Side-chain swaps in a nanobody against a bacterial ATP synthase subunit

The nanobody covered a stretch of β-strands and adjoining loops where hydrophobic side chains lay among acidic ones. This surface belonged to a bacterial protein containing the N-terminal domain of the ATP synthase F1 delta/epsilon subunit. Every structure and binding outcome described here was computed, and none rests on a laboratory measurement.

Target sequence: MKEFSLTVSSPDGNIFSGKAVFLSLRGADGDLAVLADHAPFVTSVQPCICCFELQDGTEKALRIGGGLLTVAKNNVTLLSSSCTEEKTE

Starting nanobody: QVQLVESGGGLVQAGGTLKLSCAASGSISGLARLAWYRQAPGKQRELVASILRDGYTAYADSVKGRFTISKDNAENTLYLRMNSLKPEDTAVYYCKALRQSPDSVSTYWGQGTQVTVSS

Structure prediction before any mutation:
Amino acid sequence: MKEFSLTVSSPDGNIFSGKAVFLSLRGADGDLAVLADHAPFVTSVQPCICCFELQDGTEKALRIGGGLLTVAKNNVTLLSSSCTEEKTE
Amino acid sequence: QVQLVESGGGLVQAGGTLKLSCAASGSISGLARLAWYRQAPGKQRELVASILRDGYTAYADSVKGRFTISKDNAENTLYLRMNSLKPEDTAVYYCKALRQSPDSVSTYWGQGTQVTVSS
Repeated sequence: MKEFSLTVSSPDGNIFSGKAVFLSLRGADGDLAVLADHAPFVTSVQPCICCFELQDGTEKALRIGGGLLTVAKNNVTLLSSSCTEEKTE
Repeated sequence: QVQLVESGGGLVQAGGTLKLSCAASGSISGLARLAWYRQAPGKQRELVASILRDGYTAYADSVKGRFTISKDNAENTLYLRMNSLKPEDTAVYYCKALRQSPDSVSTYWGQGTQVTVSS
């Protein structure tokens, strides 16, 4: 599965930096998902649970506040006003 | 809670075809993502294919063009059709489901089904 670089940050620092195969969250216009080679875009994000997945099937979930998602050249950056880890069970 | 049960595995000669099924105990129409993973002995588990709620699919490069993921919301079943099987495809295959809403997330795994491809 092709990967993209993912950086998740909040005012308290970097929450995640690494490779992912999938990211899903709630953008300004509704739910959205990002896979590798997605066309470039920028959107605001709503408070929600953000979920992303690593190549080995490890699922990570973050409860995020509002923020900004930037997708370009297989680099994905999520800036959020707050980020806390959430269990995926 | 959603229970997932895989079936359809077995022994097949190289070049053969198998169709795996993953039966869910509840509705799959609202699930954000369904996927097949596999794990060969002594190797790390790897993503094989996924299908999103809207039907968008993705495949590992090693199976692209040979495997097809699909789902049947009416039957609450996820499928993996595997063509042109190779000995390297030998593994336990697992079904995975992700339920996600703005306020909650749950992940479910099946117990796996063995696929063995002989040369």

Residues are numbered sequentially along each chain, without an antibody numbering scheme. In the starting model, the nanobody's CDR3 lay across target F22, S24, I49 and C51, while its R33, R53 and K96 paired with acidic target side chains. Its framework reached target M1, D56 and G57. Each candidate was built from the running best, initially this starting design, and compared with it. All swaps were in the nanobody.

1. The candidate carrying L98H and T107N, both in CDR3, was a poorer predicted binder. Histidine kept leucine's contacts with target F22 and C51, but placed a polar ring against these hydrophobic groups, which may have been costly. N107 formed a hydrogen bond to target E59, which threonine had only grazed, while nanobody K96 lost its bond to the backbone of target G57.

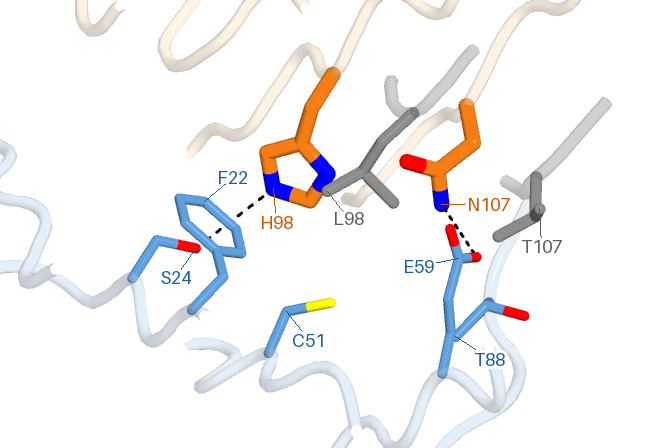
L98H and T107N beside target F22, S24, C51, E59 and T88, with old side chains gray, new ones orange and target residues blue. Dashes in these pictures mark polar contacts in a single prediction; the text goes by what most predictions agree on, which may be fewer bonds.

2. Pairing Y56M in CDR2 with T107N left predicted binding essentially unchanged. Methionine took over tyrosine's contact with target L35, as either hydrophobic surface could suit a leucine. N107 this time remained at the fringe of the interface. Its apparent tolerance suggested that histidine had been the liability in candidate 1. The starting design stayed the running best.

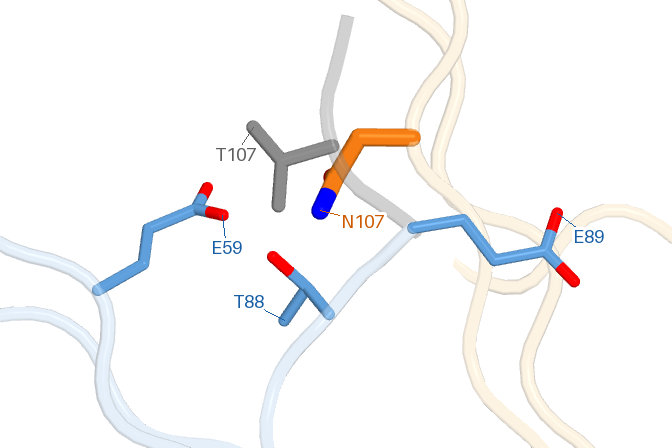
T107N near target E59, T88 and E89.

3. With P102V and T107Q in CDR3, the calculation showed no clear preference. Valine preserved proline's contact with target R26 and its backbone hydrogen bond with target I49, and also touched target C48. Q107 and nanobody S106 added hydrogen bonds to target T88 and E89. Bonds at this chain end may have been worth little more than the bonds to water they replaced, and neither swap was kept.

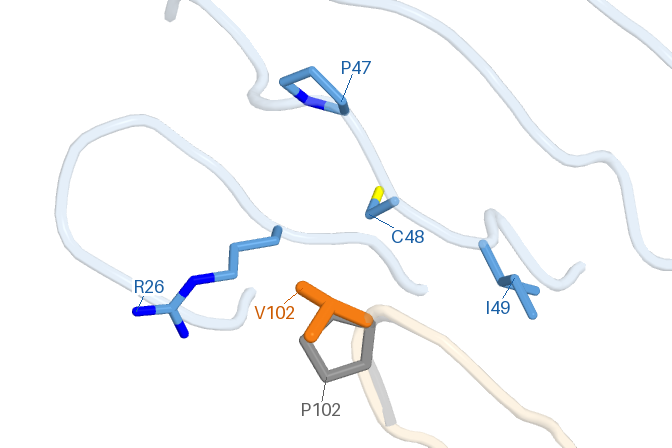
P102V with target R26, P47, C48 and I49.

4. G30S in CDR1, together with L98H, underperformed in silico. Neither glycine nor serine at position 30 touched the target consistently. H98 still lay against target F22 and C51 and gained a hydrogen bond to target S24, but nanobody Q100 lost its bond to that serine's backbone, and Y37 and K96 lost hold of target G57. A second decline with histidine suggested that it fitted here less well than leucine.

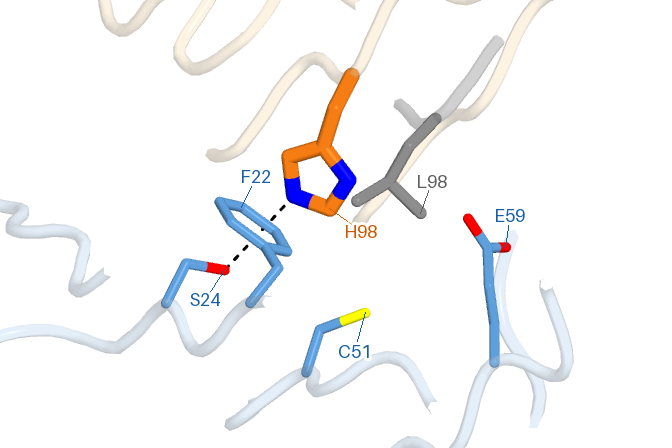
L98H among target F22, S24, C51 and E59.

5. A58S in CDR2 and Q100R in CDR3 were together predicted to improve binding. Serine touched target M1, as alanine had. Arginine gave up glutamine's hydrogen bonds to target S24 but kept the one to the I49 backbone, lay along target S24, L25 and C51, and formed a salt bridge with target D31. Its length and charge offered the likelier explanation, although the swaps were not tested separately. This candidate became the running best.

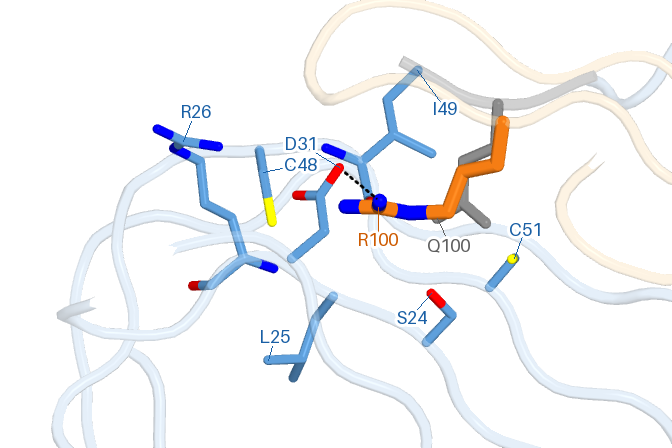
Q100R with target S24, L25, R26, D31, C48, I49 and C51.

6. Combining S58V with K96N in CDR3 was strongly disfavored by the calculation, which found no reliable binding arrangement. Lysine had bridged target E53 and E59 and bonded to the G57 backbone. A shorter, neutral asparagine could not supply those salt bridges, a plausible cause of the decline, though valine's branching near target M1 may also have mattered.

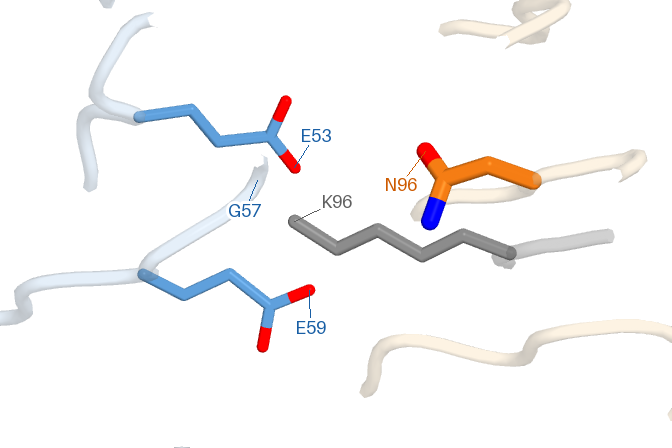
K96N near target E53, G57 and E59.

7. On introducing L98F and V105T in CDR3, the modelled interface deteriorated. Leucine in the running best touched target F22 and E59, whereas phenylalanine touched F22, S24 and C51. Nanobody R100 lost its contact with C51, perhaps crowded by the ring, and P102 lost target R26. Threonine kept valine's contact with target I49 but not T88, and brought a hydroxyl to a hydrophobic spot. Either swap could have been responsible.

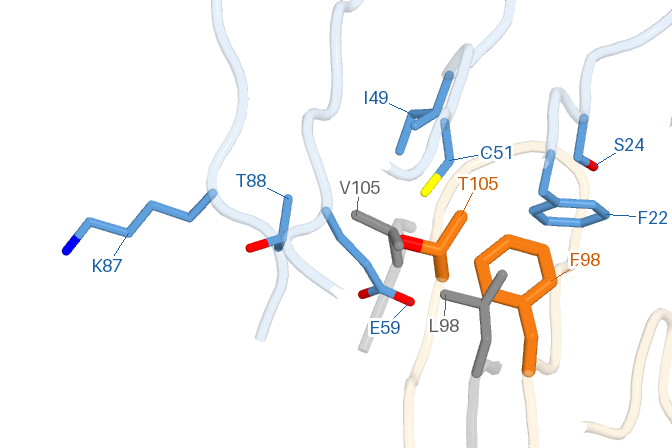
L98F and V105T with target F22, S24, I49, C51, E59, K87 and T88.

8. Y59R in CDR2 with K96R was predicted to impair binding. Both residues at position 59 merely brushed target M1. R96 reproduced lysine's salt bridges to target E53 and E59 and its bond to G57, adding close contact with E53 and G57, while nanobody L98 lost E59. The contacts did not clearly explain the decline, but preserving charge at position 96 had not guaranteed an equal outcome.

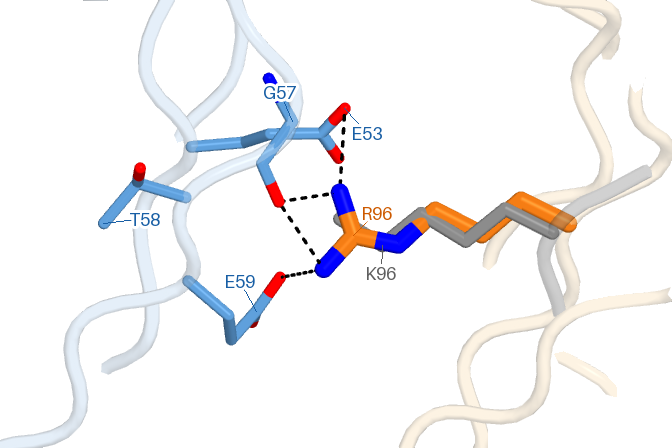
K96R beside target E53, G57, T58 and E59.

9. The candidate with S58F and V105I was a much poorer predicted binder. Phenylalanine touched target K2 and A36 in place of M1, which nanobody L47 also lost. Isoleucine kept target I49, exchanged T88 for C51 and formed a backbone bond with E89, while nanobody R100 lost C51. Both swaps added bulk and may have displaced well-seated neighbours.

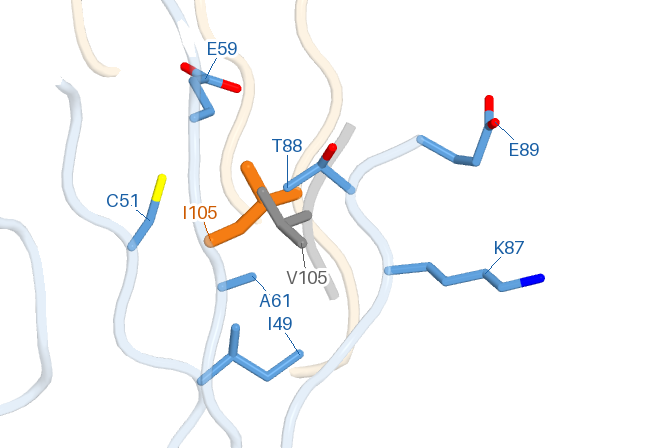
V105I with target I49, C51, E59, A61, K87, T88 and E89.

10. R100F and S106K in CDR3 underperformed badly in silico, and the complex could not be placed with confidence. Phenylalanine could not replace arginine's salt bridge to target D31. Lysine put a long, charged chain where serine had scarcely reached target E89. Without a dependable structure, their effects could not be separated.

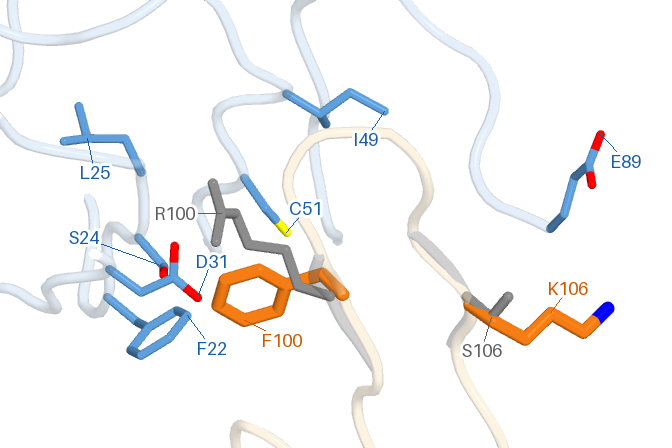
R100F and S106K near target F22, S24, L25, D31, I49, C51 and E89.

11. Y56M with R100Y outperformed the running best in silico and replaced it. Methionine again preserved the contact with target L35. Tyrosine lost the salt bridge but lay against target S24, L25, D31, I49 and C51, retaining the bond to the I49 backbone. Nanobody P102, V105 and T107 also gained contacts. Since Y56M had appeared neutral earlier, the broad fit of Y100 was the probable source of the gain. Neither charge loss nor aromaticity alone therefore seemed to explain candidate 10, where the missing hydroxyl or the accompanying lysine may have mattered.

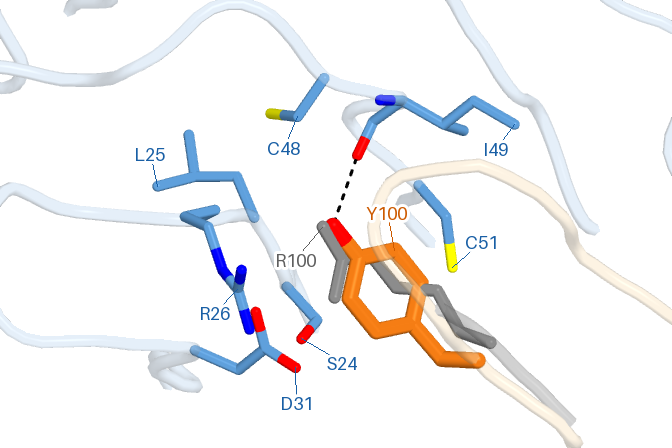
R100Y among target S24, L25, R26, D31, C48, I49 and C51.

12. P102N with T107R was predicted to impair binding severely, leaving no trustworthy model of the complex. Proline had rested on target R26 and D31 and made a backbone bond with I49, while threonine had touched target E59. Given the earlier tolerance of valine, position 102 may have needed a compact, nonpolar residue, but the long arginine at 107 could equally have been disruptive.

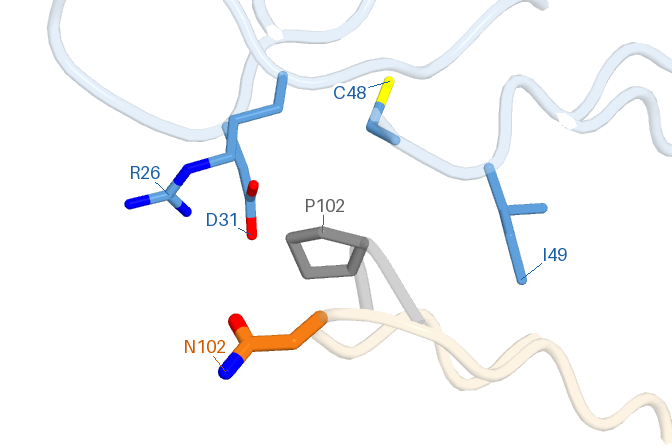
P102N near target R26, D31, C48 and I49.

13. R33Y in CDR1 with T107N was favored by the calculation and became the running best. Tyrosine gave up arginine's salt bridge to target E53 but lay against both E53 and F22. N107 touched target E59 as threonine had. Framework contacts moved from target M1 toward K2, which formed a salt bridge with nanobody E46. With T107N apparently neutral before, the gain plausibly came from placing an aromatic ring beside F22 while nanobody K96 still paired with E53.

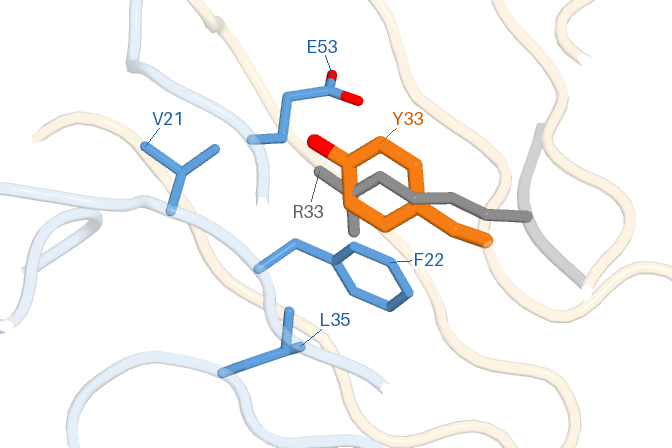
R33Y with target V21, F22, L35 and E53.

14. A32L in CDR1 with the reversion Y100R gave a poorer predicted binder. Leucine reached target D31, L32 and A33, whereas alanine had only skimmed F22. Arginine restored the D31 salt bridge and bonded to target S24, but lost tyrosine's packing against I49 and C51 and its bond to the R26 backbone. Nanobody Y33 lost target E53, and Y37 lost D56 and G57. The result was consistent with broad packing mattering more than charge at position 100.

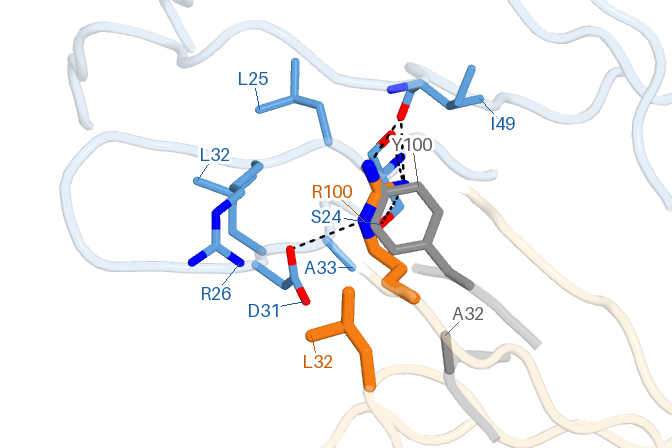
Y100R and A32L with target S24, L25, R26, D31, L32, A33 and I49.

15. When L98H accompanied Y100R, the modelled interface deteriorated sharply. Histidine kept target F22, exchanged E59 for S24 and C51, and hydrogen-bonded to S24. R100 behaved as in candidate 14, and nanobody Y33 and Y37 lost the same contacts. The added polar bonds apparently did not compensate for replacing both leucine and tyrosine at the centre of the interface.

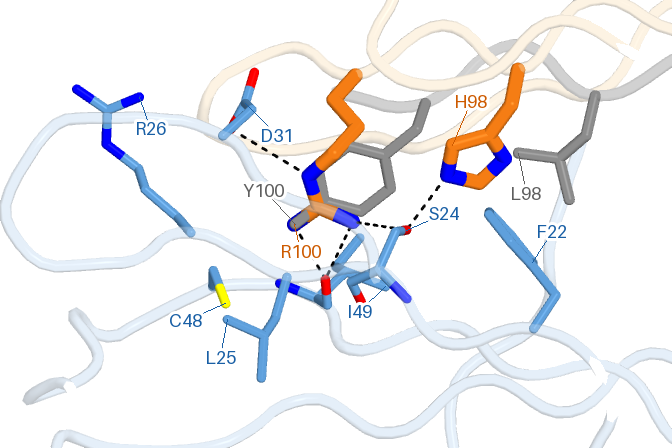
Y100R and L98H with target F22, S24, L25, R26, D31, C48 and I49.

16. S58Q with P102Y was heavily disfavored by the calculation, and the nanobody shifted on the target. Glutamine still touched target L35 but traded serine's bond to the M1 backbone for one to A36. Y102 made a backbone bond to target R26, yet lost proline's packing against R26, D31 and C48 and the backbone bond with I49. Nanobody Y33 and Y37 again lost contacts. The larger side chains may not have fitted the original arrangement.

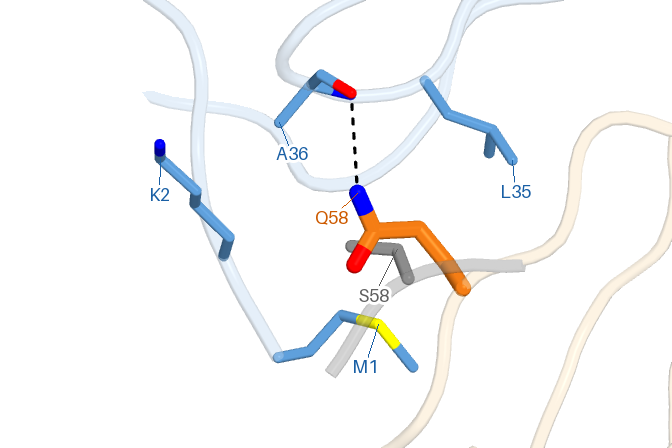
S58Q beside target M1, K2, L35 and A36.

Candidate 13 was the best design overall. It carried R33Y, Y56M, A58S, Q100Y and T107N relative to the start, and was a far better predicted binder with a confidently modelled interface.

Final nanobody: QVQLVESGGGLVQAGGTLKLSCAASGSISGLAYLAWYRQAPGKQRELVASILRDGMTSYADSVKGRFTISKDNAENTLYLRMNSLKPEDTAVYYCKALRYSPDSVSNYWGQGTQVTVSS

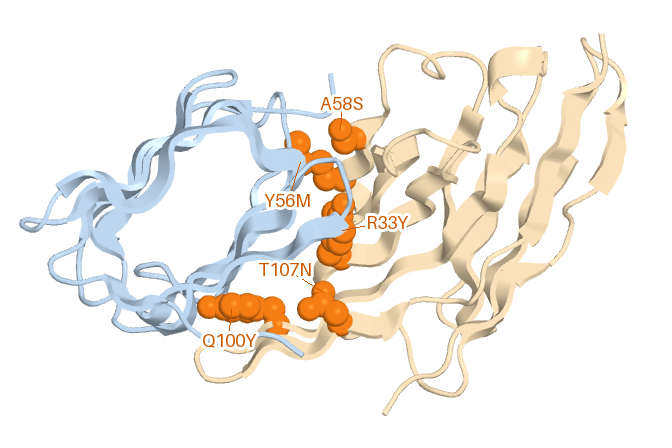
The final complex, with the target pale blue, the nanobody pale orange and side chains differing from the start as orange spheres.

The predictions favored a binder that covered the strand surface with closely fitting hydrophobic and aromatic side chains. Nanobody Y33 and L98 covered target F22, and Y100 spanned target S24 to C51, with compact P102 and V105 beside target I49 and backbone hydrogen bonds securing the loop. Positive charge appeared most useful as lysine at position 96, facing target E53, whereas designs with tyrosine at 33 and 100 fared better than those with salt-bridging arginines. At the edges, methionine or tyrosine at 56 suited target L35, a small residue at 58 suited the target's N-terminus, and framework Y37 and Q44 bonded to target E53 and D56.

The calculations argued against histidine or phenylalanine at 98, replacing lysine at 96, larger side chains at 58, polar or bulky ones at 102, and departing from valine at 105. Because swaps always came in pairs, these remain inferences, best supported for histidine at 98. Extra hydrogen bonds or salt bridges did not by themselves make a better predicted binder.